Reshaping a nanobody against a bacterial Smr domain-containing protein

The starting design is a nanobody that sits across helices and neighbouring loops of a bacterial Smr domain-containing protein. All structures and binding outcomes here are computed, and none has been checked by experiment.

Target sequence: MPKPWKKKQRENDDASAPRTLHTERIVDELDLHGLTGDEAERRLELFLDRIAASDPGGVVRVITGRGAGSATGPVIQPLVREALTGWLRDRVADWAVDVGGGAYLVRVKG

Starting nanobody: EVQLVESGGGLVQAGGSLRLSCVASGITVSNSFLAWYRQPPGNERDWVATIFDGRIHYADSVKGRFTVSRDNAKNTLYLQMNSLEPEDTATYYCWDFRNLIWGQGTLVTVSS

Predicted starting complex, target first:
Amino acid sequence: MPKPWKKKQRENDDASAPRTLHTERIVDELDLHGLTGDEAERRLELFLDRIAASDPGGVVRVITGRGAGSATGPVIQPLVREALTGWLRDRVADWAVDVGGGAYLVRVKG
Amino acid sequence: EVQLVESGGGLVQAGGSLRLSCVASGITVSNSFLAWYRQPPGNERDWVATIFDGRIHYADSVKGRFTVSRDNAKNTLYLQMNSLEPEDTATYYCWDFRNLIWGQGTLVTVSS
């Protein structure tokens, strides 16, 4: 679920505990920048399923790029946001925008 | 300025059907990355369906019952809801993943 984007800030960084995703050790990284939407979706699903098996509860970085030079606007960034909050949401325990906005941090459900 | 305005909500009996509309301005629905979400009373908003670049994804709970479509001439996104169940009772929202904009919502109440 997209949190009400209530402060135009990193929204899914809201945990009642004192820790945030930004301070967690990253167990793996997936780079989706420059891919087609279809390939990005396929690789993202396979990646999250692999991490769930190998490092349940682990935090990963998913690199999307910002899409700043794209004539049609960013493709990968909103596509990953949709997956994390929509069709892959059951694989996701938590997520946040990484510093700089070119990646997401994702805690994978175990 | 991007705006999304939902309508079509109301009271319907279980087993019934309803079509919601999301009229967009400031964007073109045919090129947009849009979704339907719903918020049941007392609960968090939950994803229902997304349409983007020829792709349509549905939540498992609505597959086969809900259909997303669009009318480009009216710049409108639709959600056709069939075989409604009391669990579908919620305020339904249109969401734009690119501009990060919500509509105001439209209430659907499904009576048993």

Numbering runs sequentially along each chain, without an antibody numbering scheme. The nanobody's Phe33 in CDR1, Phe52 in CDR2, and Phe97, Arg98 and Leu100 in CDR3 cover a helical stretch of the target from Pro78 to Glu82. Its Thr50 and His57 hydrogen-bond to that glutamate, while its Arg55 forms salt bridges with the target's Asp38 and Glu41. From the framework, Trp47 rests on the target's Gly86, Trp87 and Arg89, and Asp46 pairs with Arg89.

Each mutant is built from, and compared with, the best design so far, called the parent. Replacements are always in the nanobody, and the residues they touch belong to the target.

What happens with tyrosine in place of both Thr50 and Phe97, and tryptophan in place of Ala59? Thr50 hydrogen-bonds to Glu82, Phe97 lies against Arg81 and Glu82, and Ala59 in CDR2 grazes Arg89.

Prediction: The mutant is expected to hurt binding badly, and it has no reliable pose. Every replacement adds bulk, so crowding is plausible, but none can be singled out.

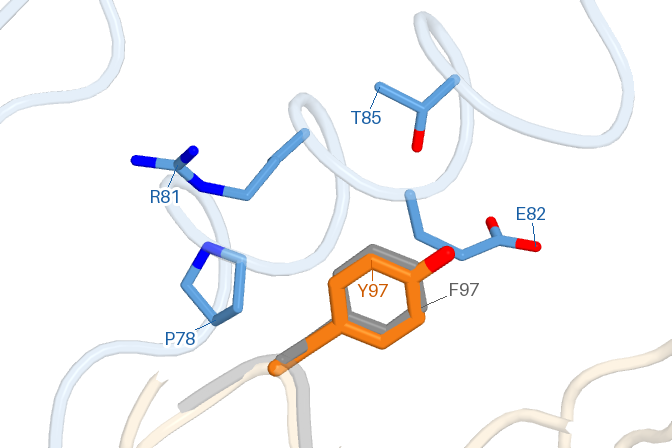
Tyrosine in place of Phe97, with the old side chain gray, the new one orange, and the target's Pro78, Arg81, Glu82 and Thr85 blue. In every panel, a dashed line is a polar contact in that particular model; only those that persist from model to model count as bonds in the text.

How does threonine do in place of Arg98? The arginine reaches from CDR3 to hydrogen-bond with the backbone of Pro74, and it leans on Pro78.

Prediction: This is strongly deleterious to predicted binding, with no dependable placement. A short polar side chain may neither reach the target's loop nor make a good partner for Pro78's nonpolar ring.

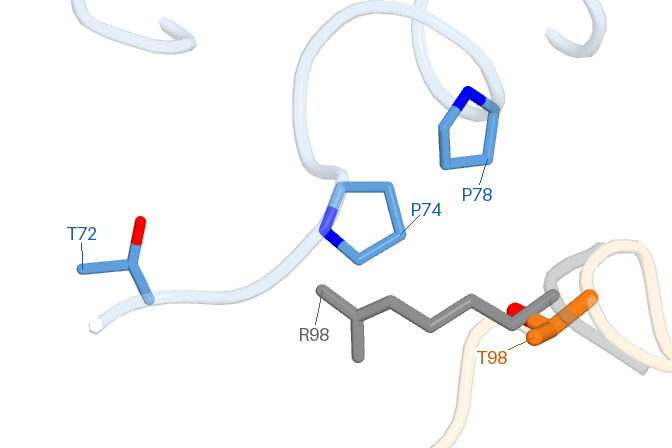
Threonine in place of Arg98, with the target's Thr72, Pro74 and Pro78.

What about tyrosine in place of Phe33 and Arg98, with aspartate in place of Ala59? Phe33 covers Pro78, Leu79 and Glu82, Arg98 touches Pro74 and Pro78, and Ala59 is just within reach of Arg89.

Prediction: The combination is predicted to impair binding. Aspartate could in principle pair with Arg89, but without a trustworthy pose the cause of the loss stays open.

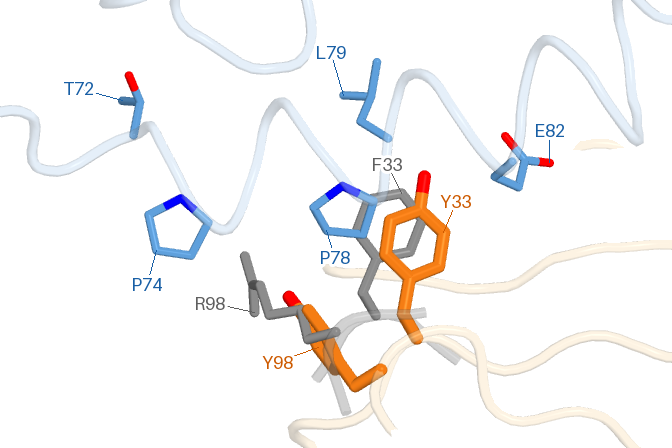
Tyrosines in place of Phe33 and Arg98, with the target's Pro74, Pro78, Leu79 and Glu82.

Does a hydroxyl matter, with tyrosine in place of Phe52? The existing ring packs against Leu79.

Prediction: The mutant comes out ahead in the prediction and becomes the parent. The nanobody shifts, leaving Tyr52 only brushing Val75 and taking Arg55 off Gly37. These contacts do not explain the gain.

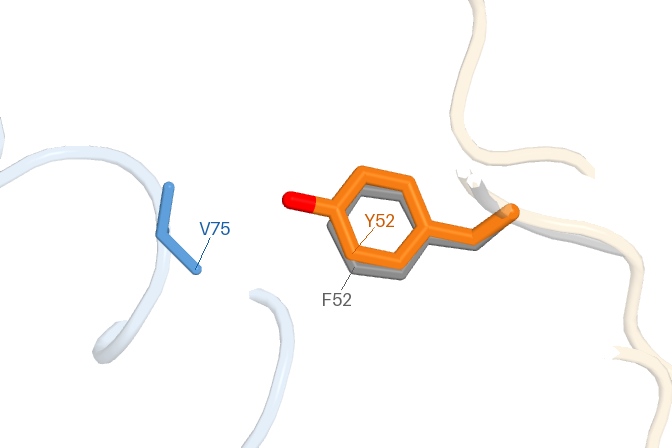
Tyrosine in place of Phe52, beside the target's Val75.

What follows from leucine in place of both Phe33 and Tyr52, plus glutamine in place of Ala59? Phe33 sits on Pro78, Leu79 and Glu82, while Tyr52 and Ala59 make light contact with Val75 and Arg89, respectively.

Prediction: Together they are expected to hurt binding. In a shifted pose, Leu33 loses Leu79, Leu52 picks it up, and Gln59 still only skims Arg89. The nanobody's His57 trades its hydrogen bond to Glu82 for one to Glu41. The smaller leucines may cover the helix less well than the rings did.

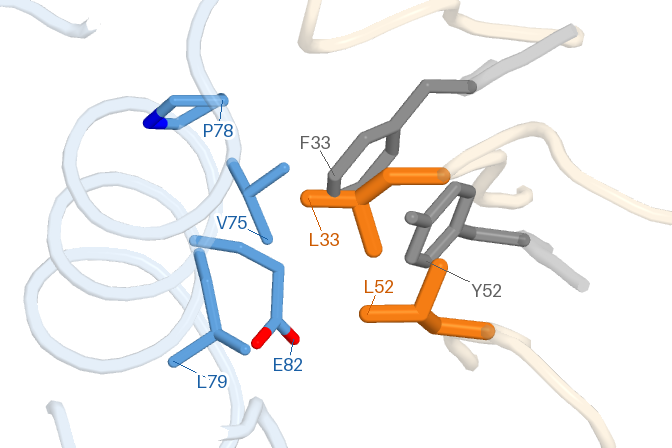
Leucines in place of Phe33 and Tyr52, with the target's Val75, Pro78, Leu79 and Glu82.

And leucine in place of Phe33 by itself? This isolates the ring lying over Pro78, Leu79 and Glu82.

Prediction: The replacement is predicted to be harmful. Leu33 keeps the same partners, but the nanobody moves, bringing Tyr52 onto Leu79 and breaking the bond from His57 to Glu82. With this parent's side chains around it, leucine may fit the space less snugly.

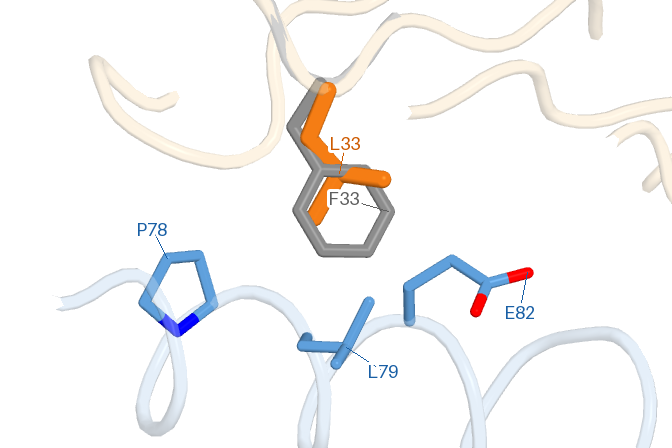
Leucine in place of Phe33, over the target's Pro78, Leu79 and Glu82.

How does arginine fare in place of Phe97? The phenylalanine rests against the oppositely charged Arg81 and Glu82.

Prediction: Predicted binding is severely impaired, and no credible pose emerges. Although arginine could pair with Glu82, it would also bring positive charge close to Arg81, a possible source of the loss.

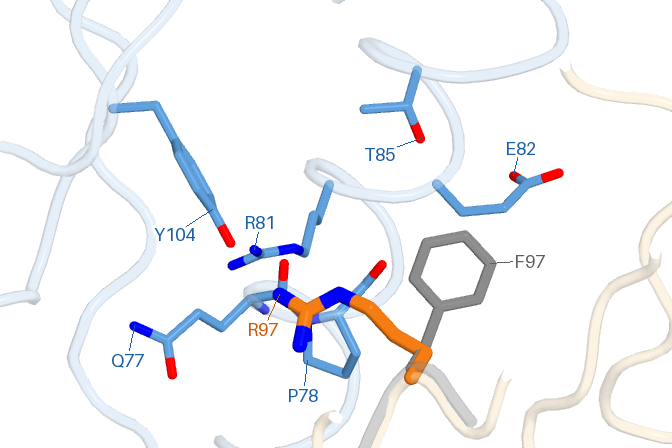
Arginine in place of Phe97, near the target's Pro78, Arg81, Glu82 and Thr85.

What does lysine do in place of Phe33? The ring touches the nonpolar Pro78 and Leu79 as well as the acidic Glu82.

Prediction: The mutant falls far behind in the prediction and finds no settled position. Burying a charge against proline and leucine probably costs more than a nearby glutamate can repay.

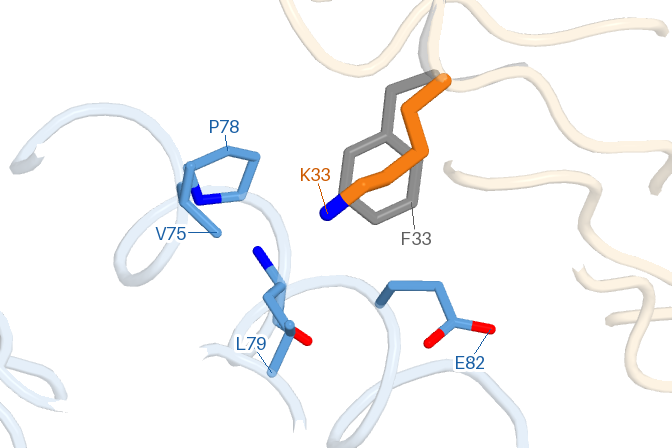
Lysine in place of Phe33, with the target's Val75, Pro78, Leu79 and Glu82.

What about asparagine in place of Phe97? A small, neutral amide takes over from the ring on Arg81 and Glu82.

Prediction: This is predicted to impair binding. The pose shifts, and Asn97 hydrogen-bonds to Pro78's backbone, bonds through its own backbone to Arg81, and touches Glu82. The nanobody's Tyr37 gains a bond to Glu82, His57 switches from Glu82 to Glu41, and Arg55 returns to Gly37. New hydrogen bonds need not pay off, since polar groups must shed water to form them.

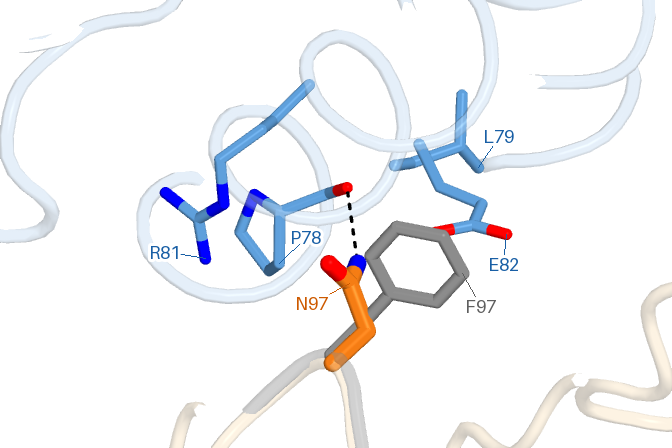
Asparagine in place of Phe97, with the target's Pro78, Leu79, Arg81 and Glu82.

What comes of tyrosine in place of Phe33, with leucine in place of both Arg55 and Phe97? The phenylalanines cover the helix around Glu82, and Arg55 pairs with Asp38 and Glu41.

Prediction: The set is expected to be very harmful to binding, and its placement is unreliable. Leucine cannot form Arg55's salt bridges, though the other replacements may share the blame.

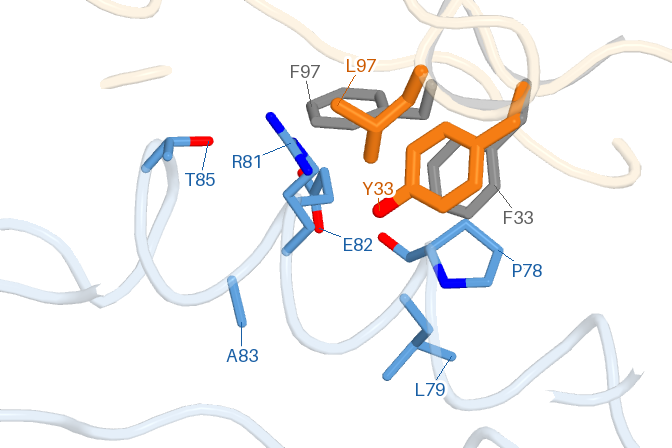
Tyrosine in place of Phe33 and leucine in place of Phe97, with the target's Pro78, Leu79, Arg81 and Glu82.

How does lysine behave in place of Phe97? It brings a slender, flexible chain to the ring's spot on Arg81 and Glu82.

Prediction: A large loss of binding is expected, with no convincing pose. The agreement with the arginine mutant suggests that positive charge is unwelcome beside Arg81.

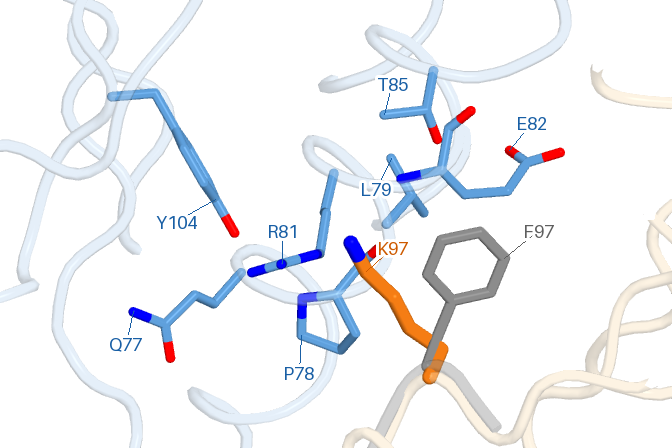
Lysine in place of Phe97, near the target's Pro78, Arg81, Glu82 and Thr85.

What if the nanobody has leucine in place of Phe33, tyrosine in place of Thr50 and methionine in place of Tyr52? Phe33 covers Pro78, Leu79 and Glu82, Thr50 bonds to Glu82, and Tyr52 brushes Val75.

Prediction: This mutant comes out far behind in the prediction, without a dependable pose. Both mutants carrying Tyr50 fare very poorly, hinting at limited room beside Glu82, but neither isolates it.

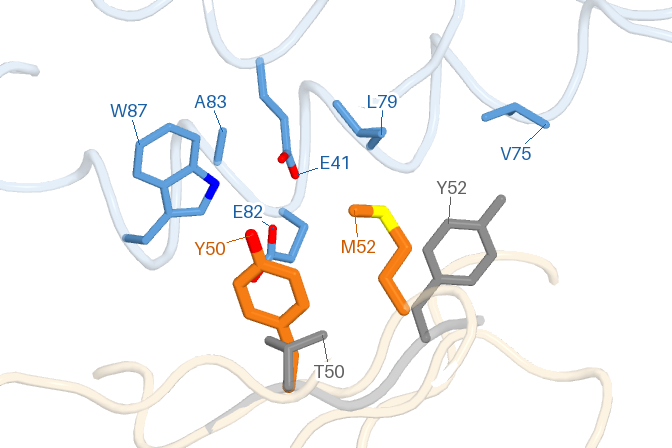
Methionine in place of Tyr52 and tyrosine in place of Thr50, with the target's Val75, Leu79, Glu82 and Trp87.

What is the effect of lysine in place of Phe33, valine in place of His57 and arginine in place of Ala59? Phe33 lies on the helix at Pro78, Leu79 and Glu82, His57 bonds to Glu82 and packs against Trp87, and Ala59 grazes Arg89.

Prediction: The trio is predicted to be highly deleterious, and the complex cannot be modelled with confidence. Lys33 causes a large loss alone, so little can be learned about its companions.

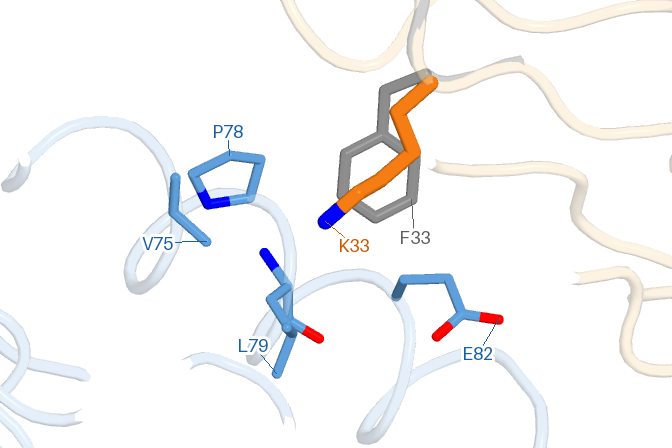
Lysine in place of Phe33, shown with the target's Pro78, Leu79 and Glu82.

How does tyrosine do in place of Arg55? This CDR2 arginine forms salt bridges with Asp38 and Glu41.

Prediction: The replacement is expected to hurt binding greatly, leaving no reliable pose. Tyrosine can donate a hydrogen bond but has no positive charge, which this acidic patch appears to need.

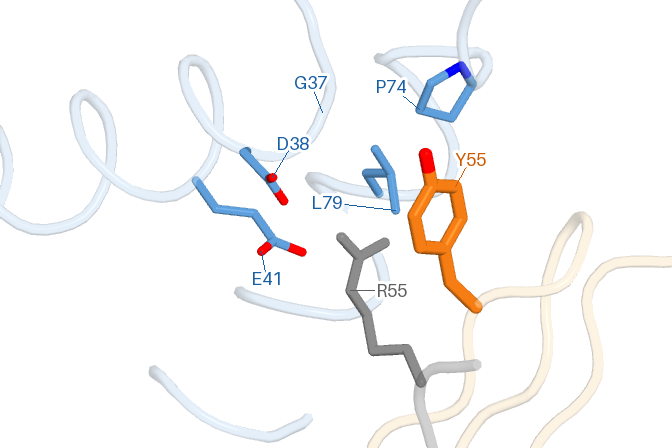
Tyrosine in place of Arg55, with the target's Gly37, Asp38 and Glu41.

What about lysine in place of Thr50 and Phe97, with asparagine in place of Arg55? Thr50 bonds to Glu82, Phe97 rests on Arg81 and Glu82, and Arg55 engages Asp38 and Glu41.

Prediction: These are predicted to impair binding heavily, and the placement is uncertain. Lys97 alone could account for that, and removing the charge at 55 probably adds to the damage.

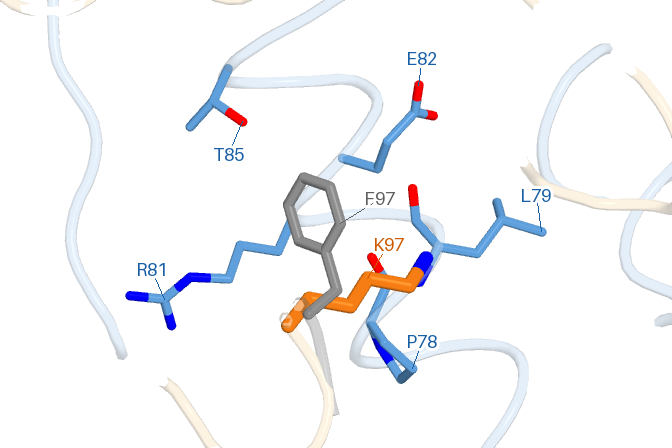
Lysine in place of Phe97, shown with the target's Pro78, Arg81, Glu82 and Thr85.

What results from phenylalanine in place of Tyr52, tyrosine in place of Phe97 and glycine in place of Leu100? Tyr52 skims Val75, Phe97 contacts Arg81 and Glu82, and Leu100 lies by Arg81.

Prediction: The mutant lands far behind its parent in the prediction, with no trustworthy pose. It undoes a helpful replacement, and glycine may loosen CDR3, but the effects cannot be separated.

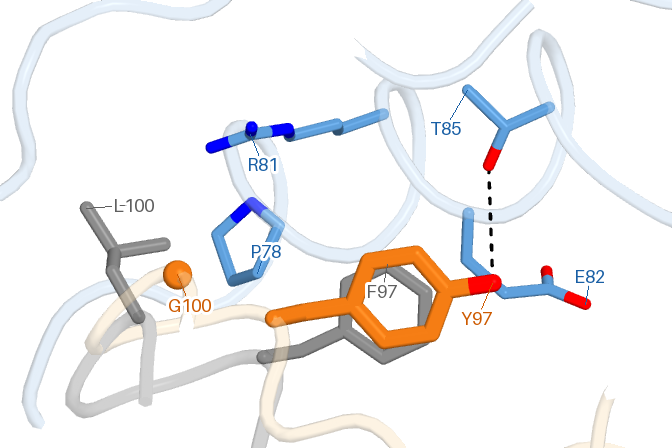
Tyrosine in place of Phe97 and glycine in place of Leu100, with the target's Pro78, Arg81, Glu82 and Thr85.

What does proline do in place of Phe97? The aromatic ring on Arg81 and Glu82 gives way to a small one tied into the backbone.

Prediction: Proline is predicted to improve binding, and this mutant becomes the parent. Pro97 packs against Glu82 in a shifted pose. The nanobody's Tyr37 now touches and hydrogen-bonds to Glu82, while His57 loses its bond there. Thr50 moves its packing from Glu82 to Trp87, and Trp47 eases off Arg89. Proline may steady CDR3 and make room without burying a polar side chain as asparagine would.

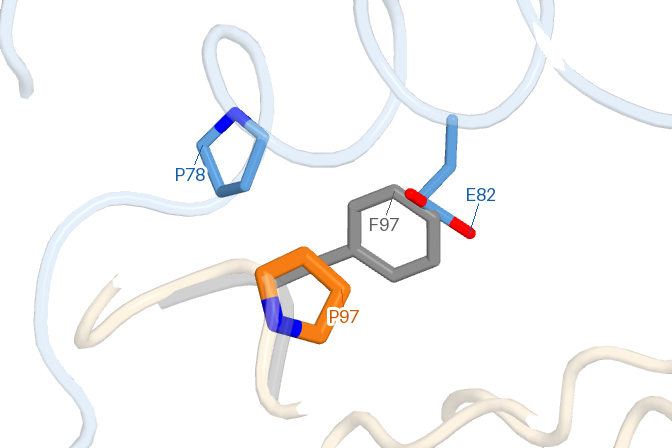
Proline in place of Phe97, with the target's Pro78 and Glu82.

What happens with leucine in place of Phe33, valine in place of Arg98 and glutamate in place of Leu100? In this parent, Phe33 covers Pro78, Leu79 and Glu82. Arg98 leans on Pro78 and bonds to the backbone of Thr72 and Pro74, and Leu100 hardly reaches Arg81.

Prediction: The combination is expected to help binding and is carried forward. Glu100 forms a salt bridge with Arg81, and Pro97's backbone bonds to that arginine too. Leu33 keeps Pro78 and Leu79, while Val98 keeps Pro78 but gives up the backbone bonds. Elsewhere, Tyr37 stops packing on Glu82, Thr50 loses its bond to Glu82 and its contact with Trp87, and the nanobody's Asp60 approaches the like-charged Asp90.

The salt bridge is an appealing explanation, but no replacement can take the credit alone. Leu33 hurts on its own in an earlier parent, so it is either suited to these new surroundings or outweighed by its companions. Valine, being nonpolar, may suit Pro78 better than the similarly shaped threonine.

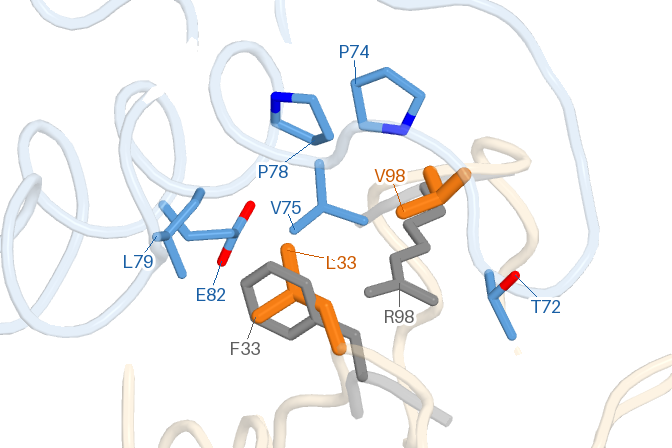
Leucine in place of Phe33 and valine in place of Arg98, with the target's Thr72, Pro74, Pro78, Leu79 and Glu82.

This mutant is the best design overall. It carries Leu33, Tyr52, Pro97, Val98 and Glu100, has a confidently modelled interface, and is predicted to bind far better than the starting design.

Final nanobody: EVQLVESGGGLVQAGGSLRLSCVASGITVSNSLLAWYRQPPGNERDWVATIYDGRIHYADSVKGRFTVSRDNAKNTLYLQMNSLEPEDTATYYCWDPVNEIWGQGTLVTVSS

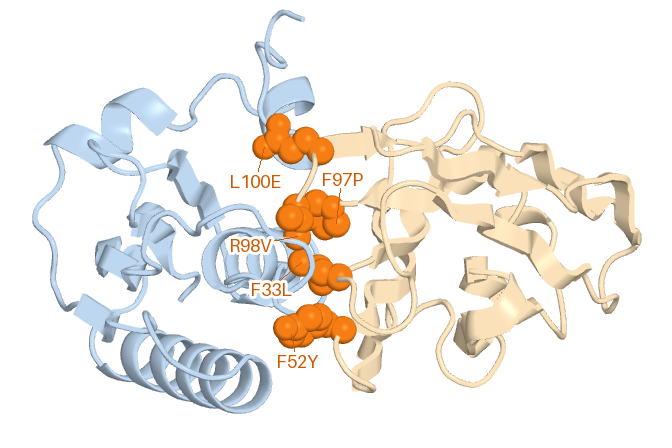
The final complex, with the target pale blue, the nanobody pale orange, and side chains that differ from the start as orange spheres.

The predictions favor uncharged cover for the target's Val75, Pro78 and Leu79, supplied by the nanobody's Leu33, Tyr52 and Val98. On the same helix they favor a compact proline at 97, with the nanobody's Tyr37 and Trp95 hydrogen-bonding to the target's Glu82, and Tyr37 also to Thr85.

Around that core, they favor complementary charges: the nanobody's Arg55 against Asp38 and Glu41, Glu100 against Arg81, and Asp46 against Arg89. Of these, only Arg55 is tested by a lone replacement. Its neighbour His57 bonds to the target's Glu41 and joins the framework's Trp47 in covering Trp87.

The predictions disfavor lysine at 33, positive charge or asparagine at 97, threonine at 98 and losing the arginine at 55. Large side chains at 50 also look risky, though they appear only alongside other replacements. The closeness of the nanobody's Asp60 to the target's Asp90 remains a possible weak spot.